Q: What is the target, and where does the binder sit?

A: It is a hemerythrin domain-containing protein from Nannocystis pusilla, possibly just one domain of it. A 74-residue minibinder lays two helices across a site formed by several target helices and a loop. Structures and effects on binding are all computed predictions, with no experimental measurements behind them.

Q: Here is the target sequence: MPPLVCELTAHARAKEAVLYGHLLHDERARSRVVEALQELERIRAALTDLELLPAGDDKWPSRLAALADAVRNHFRVEKVELLAIARQALSKAQATELAASYLAERTRIKADLSCFAESR

And the starting binder, our first reference: MKKKKKERKKLLKYYLLRYMLRSEQIFDLWMENPYDDEKAEKKLAEEEKKLEELEKQVIEKAEKIYKEMLEEDE

Computed backbone of the complex, before any changes:
Amino acid sequence: MPPLVCELTAHARAKEAVLYGHLLHDERARSRVVEALQELERIRAALTDLELLPAGDDKWPSRLAALADAVRNHFRVEKVELLAIARQALSKAQATELAASYLAERTRIKADLSCFAESR
Amino acid sequence: MKKKKKERKKLLKYYLLRYMLRSEQIFDLWMENPYDDEKAEKKLAEEEKKLEELEKQVIEKAEKIYKEMLEEDE
């Protein structure tokens, strides 16, 4: 798997498994978690659509702008809304544990995907 | 000609993936310091500003590459 794709896949899977999986069960955060999952799927679909779009298609500029907007908006929603709700819903100790679990899971997934072994 | 279009498509994909990875790297910094003080927040703000500049560069390069591809079809 190419290194950039491998890193992005590990980030997405770790967020889904740890951060979103935990917050999905919190009544205050649930609707935002659902929105974040939908945004991730829209980004994946937009990237695939852009990769499949023929060179020279007049939709290239609008599809590129849409992908960039989707990525920027997803980052903003996570930072401003989702993580803010998590900080209100979780104690400092719980939030620290969740963050540590996310980073550990990301590391495990990168190892499982062999992100660096296939590039060599 | 077909080789040039394939290489420009690869270059564009590379820049888009780098932008997306940079965004995820900033999220990781946020997760590492979720309740840190003013220093951590200042560092994140600086990295977010760099991401905004990278976004502008990616869009500019993509538009240039797209225009070059159109000119080659004529």

The first edit is M31->R. Binder M31 rests against target A99 and Y102. Does it make the binder weaker?

A: Yes, weaker, by prediction. The variant cannot be placed reliably on the target. A charged side chain probably suits this largely nonpolar patch less well than methionine.

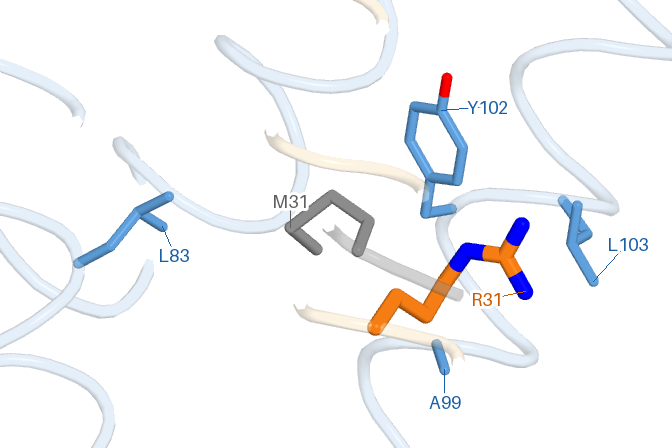
M31->R near target A99 and Y102, with the old side chain gray, the new one orange and target residues blue. Dashes in these pictures mark polar contacts in a single prediction; the text goes by what most predictions agree on, which may be fewer bonds.

Q: Next come F27->S and W30->E. Binder F27 touches target K15, L19, E78, L83 and Y102, while W30 lies against target K79, L83 and R87. Predict the effect on complex formation.

A: It is predicted to be disfavoured, with no dependable binding position. Losing two aromatic side chains probably costs much packing, but their shares cannot be separated.

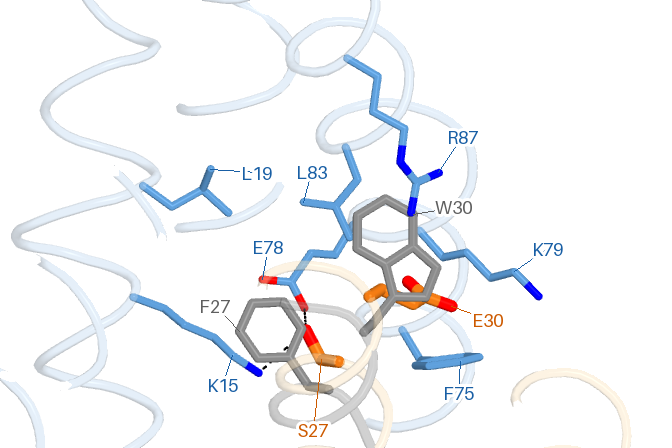
F27->S and W30->E among target K15, L19, K79, L83 and R87.

Q: Binder K13 forms a salt bridge with target E51; binder E24 forms one with target K15 and touches H11. True or false: K13->D with E24->Q changes binding very little.

A: False; predicted binding deteriorates, and the placement becomes uncertain. Aspartate could repel target E51, and glutamine has no charge to offer K15. Either or both may be responsible.

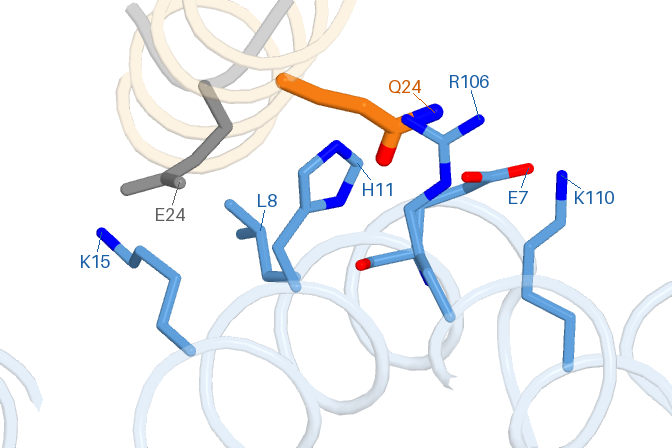
E24->Q near target H11 and K15, with the variant laid onto the earlier design's pose.

Q: In the binder's loop, P34 makes a backbone hydrogen bond to target R87. D73, on its second helix, has no steady contact. Would you expect P34->Q with D73->S to loosen the hold?

A: No, the predicted hold is about unchanged. Q34 hydrogen-bonds to target T96 instead, and S73 just grazes target A55. The loop seems to swap one modest contact for another.

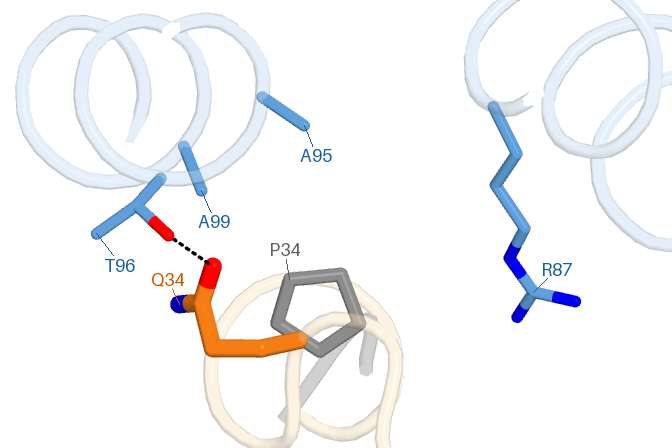
P34->Q beside target R87 and T96.

Q: Binder M20 nestles against target L8, L47 and V71, and F27 has its contacts around target L19 and Y102. Before I order M20->E with F27->S, do they hurt binding?

A: Yes, predicted binding suffers, and no clear arrangement emerges. Putting a carboxylate among hydrophobic residues is probably costly, though losing the phenylalanine ring could also explain it.

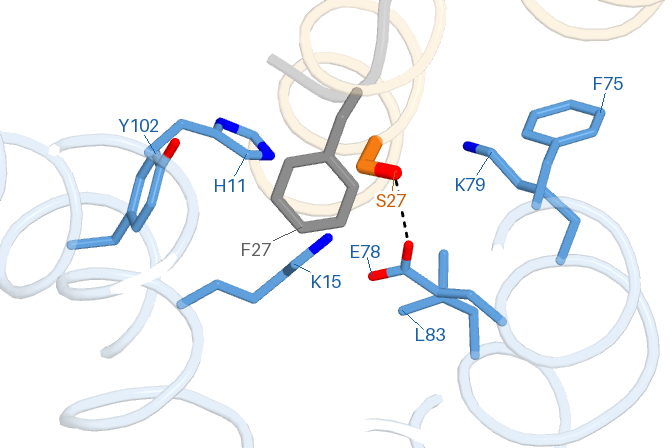
F27->S near target K15, E78, L83 and Y102.

Q: Back at binder P34, with its backbone bond to target R87, does P34->Y weaken binding?

A: No, predicted binding is essentially unchanged. Tyrosine leans on target A95 and the backbone bond goes, suggesting that this bond is replaceable.

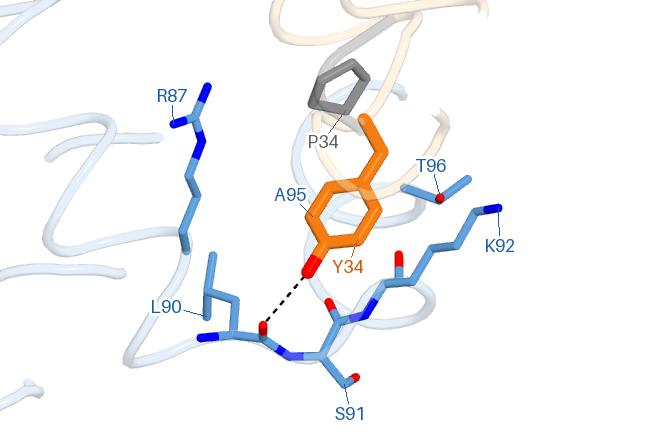
P34->Y near target R87 and A95.

Q: Binder Y66, on the second helix, lies against target W60 and P61. What does Y66->F do to complex formation?

A: It is predicted to leave it largely unaffected. Phenylalanine keeps the contact with target P61, though not W60. The hydroxyl appears dispensable.

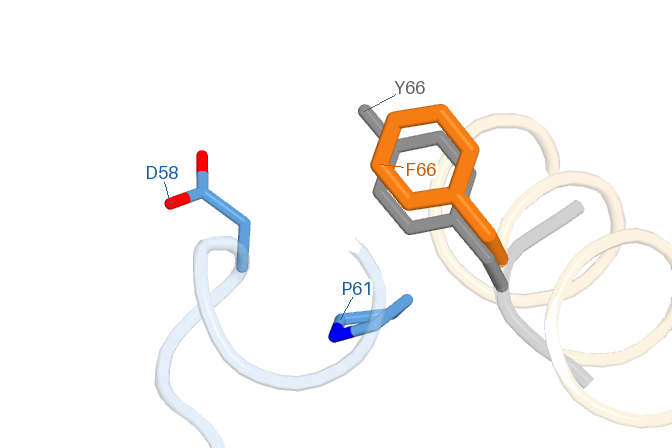
Y66->F beside target D58 and P61, with the old binder laid onto the new pose.

Q: Binder N33 only brushes target R87, and binder L70 brushes target G56. True or false: N33->F with L70->M changes binding very little.

A: True, as modelled. F33 makes a backbone hydrogen bond to target R87, and M70 settles against G56. These contacts may be too peripheral to matter.

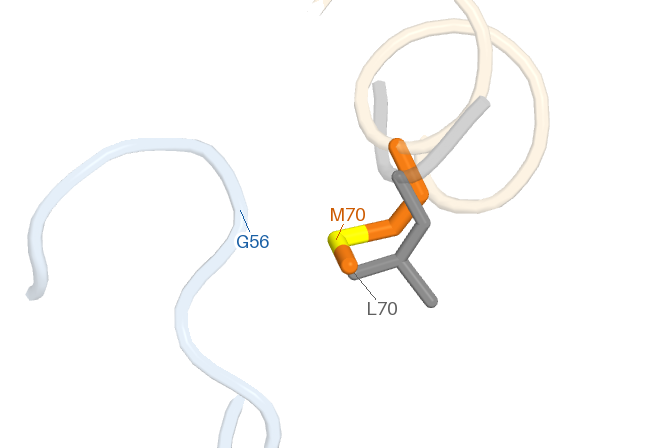
L70->M next to target G56.

Q: Binder E24 pairs with target K15 and touches H11, while P34 bonds to target R87 through the backbone. Would E24->D with P34->L loosen the hold?

A: No, the computed hold stays much the same. D24 retains both contacts, and L34 keeps the backbone bond while resting on target R87 and A95. A shorter acid apparently still serves at position 24.

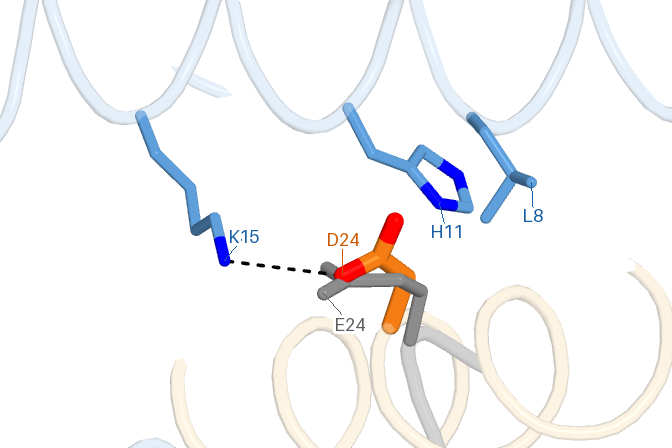
E24->D near target H11 and K15.

Q: Binder S23 scarcely reaches target V71 and F75, and W30 covers target K79, L83 and R87. Before S23->Y with W30->D goes on the order sheet, does the pair hurt binding?

A: No, it is predicted to help, and this variant becomes the reference. Y23 lies against target V71, R72 and F75. D30 still touches target L83 and gains a salt bridge and a backbone hydrogen bond with R87.

The ring plausibly fills space that serine left empty, while the acid complements a basic patch, but neither edit can be credited alone. The earlier acid at position 30 came with F27->S, so it was no clean test of that charge.

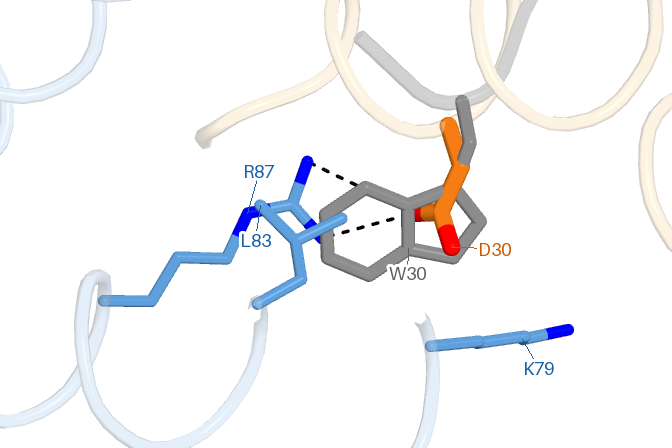
W30->D facing target K79, L83 and R87.

Q: Binder F27 now touches target K15, L19 and Y102. Binder Y66 touches target A55, W60 and P61 and hydrogen-bonds to the backbone of D57. Do F27->S and Y66->E weaken binding?

A: Yes, the prediction is far weaker binding, with no trustworthy placement. Both edits remove rings from the interface. Every variant containing F27->S has fared worse, which casts suspicion on it, although it always has a companion edit.

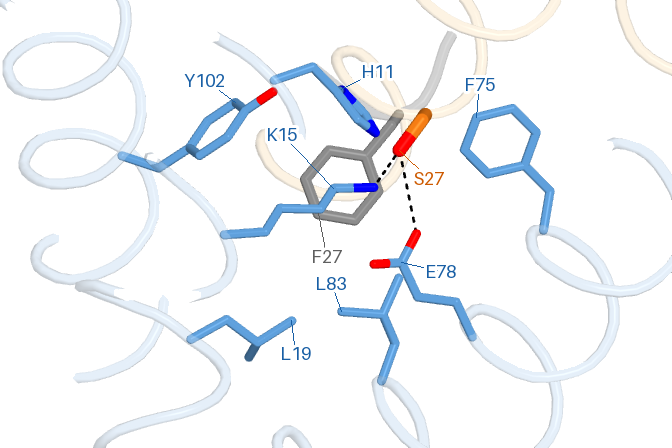
F27->S amid target K15, L19 and Y102.

Q: Binder L21 sits against target E7 and L8. Predict the effect of L21->S on complex formation.

A: Complex formation is predicted to be disfavoured, and where the variant would bind is unclear. Serine is probably too small and polar to replace leucine's cover over the target's first helix.

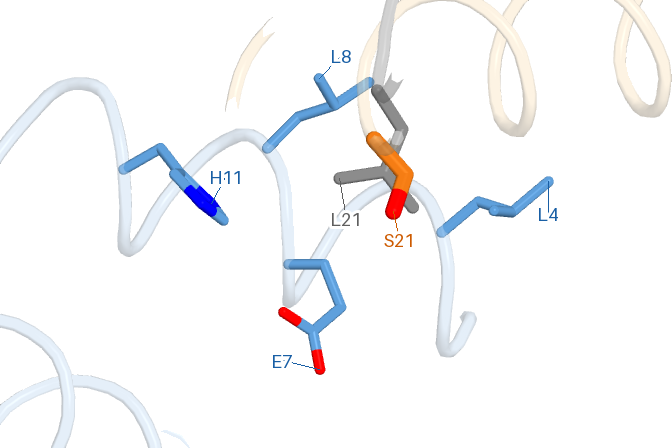
L21->S near target E7 and L8, with the variant laid onto the earlier design's pose.

Q: Binder E55, on the second helix, forms a salt bridge with target R72 and lies close to target D69. True or false: E55->Y changes binding very little.

A: False; predicted binding improves greatly, and this variant becomes the reference. Tyrosine rests against target A68, D69 and R72 and hydrogen-bonds to D69. Elsewhere, binder K9 gains contacts with target L50, A55 and W60, while a few others, including binder Y23 with target V71, are lost.

Glutamate's attraction to R72 was probably offset by repulsion from D69. A neutral ring removes that conflict and adds surface, apparently outweighing the lost salt bridge.

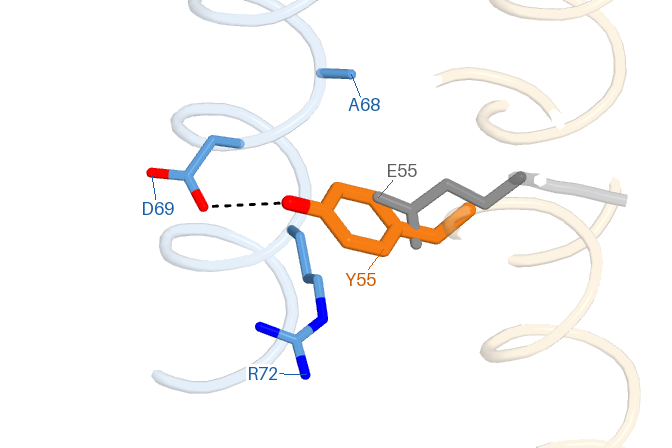
E55->Y against target A68, D69 and R72.

Q: Binder K5 touches target A55, and binder I59 touches target A65. Would you expect K5->H with I59->K to loosen the hold?

A: No, it is predicted to stay about the same. H5 reaches target A55 and G56, and K59 keeps A65 while forming a salt bridge with target D69. Binder Y55 stops packing against D69 and binder D30 leaves target L83, so gains and losses may cancel.

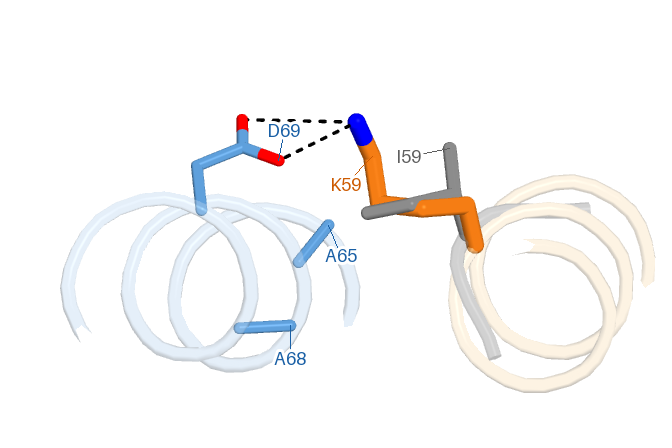
I59->K beside target A65 and D69.

Q: Binder R18 lies against target L4, and I59 against target A65. Before I order R18->M with I59->K, do they hurt binding?

A: Yes, binding is predicted to suffer. K59 again pairs with target D69, but M18 finds no steady contact, and binder Y14 also loses target L4. Since I59->K was tolerated in the previous variant, uncovering L4 is the likelier cause, though R18->M is not isolated.

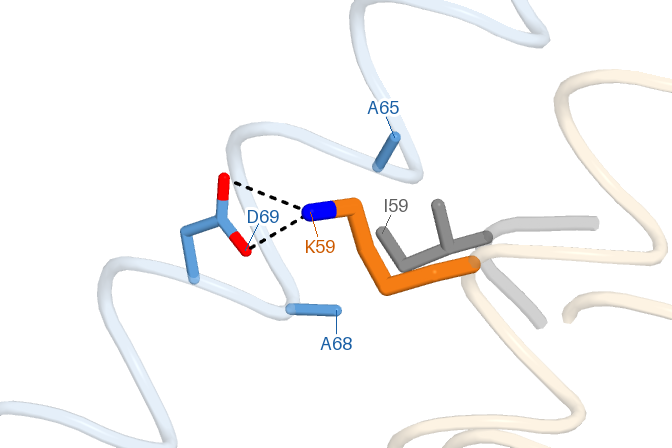
I59->K near target A65, A68 and D69.

Q: In this reference, binder P34 makes only glancing contact with target R87, A95 and T96. Does P34->L alone weaken binding?

A: No, predicted binding hardly moves. Leucine sits more closely against target R87 and A95, while binder E32 loses target L103. As before, this loop position seems tolerant.

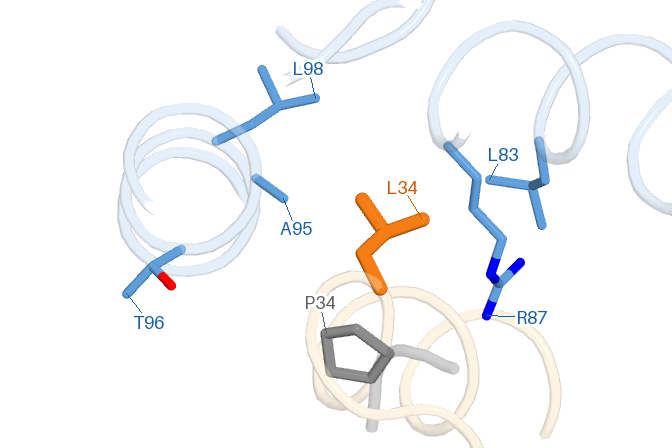
P34->L near target R87, A95 and T96.

Q: Binder K6 grazes target A55, and binder L17 contacts target L4 and L8. What do K6->N and L17->F do to complex formation?

A: They are predicted to leave it about where it was. N6 still only grazes A55, while F17 extends to target V5 and L47 as well. The ring seems to fit, but the contacts do not explain why its wider reach brings no gain.

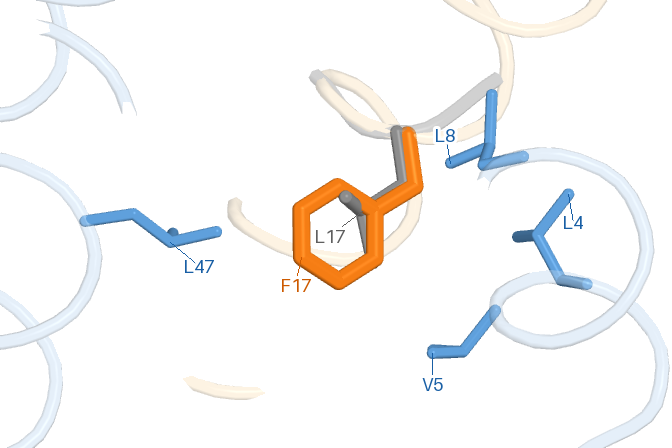
L17->F among target L4, V5, L8 and L47.

Q: Which design comes out best overall?

A: The one carrying S23->Y, W30->D and E55->Y. It is predicted to bind far better than the start, with a confidently modelled interface.

Its sequence is: MKKKKKERKKLLKYYLLRYMLRYEQIFDLDMENPYDDEKAEKKLAEEEKKLEELYKQVIEKAEKIYKEMLEEDE

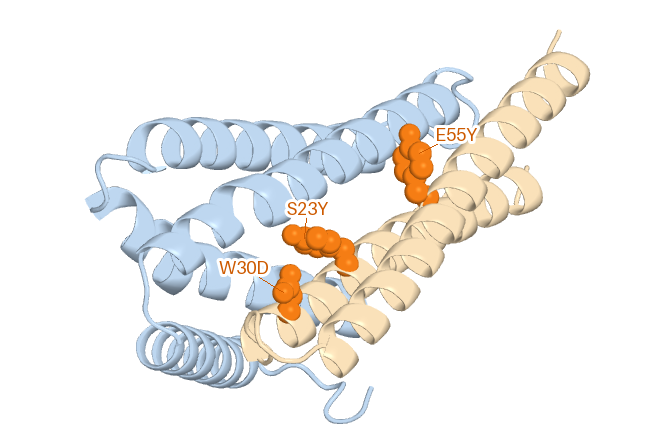
The whole final complex, with the target pale blue, the binder pale orange and side chains that differ from the start as orange spheres.

Q: What does this target want from a binder?

A: The predictions favor hydrophobic cover along the binder's first helix: L21 over target L4 and L8, M20 by target L8 and V71, F27 by target L19 and Y102, and M31 by target A99 and Y102. Single edits support positions 21 and 31; evidence for 20 and 27 comes only from combinations.

The clearest gain is tyrosine at binder position 55, spanning target A68, D69 and R72. Tyrosine at 23 by target F75 and aspartate at 30 by target K79 and R87 are favored as a pair. It also looks prudent to retain binder K13 opposite target E51, an acid at 24 opposite target K15, R18 over target L4, and an aromatic ring at 66 by target P61.

Binder position 34 accepts varied side chains, and extra contacts around the edges do little for predicted binding. The predictions argue against small polar or charged residues on the hydrophobic patches, and against an acid beside target D69, even one that makes a salt bridge.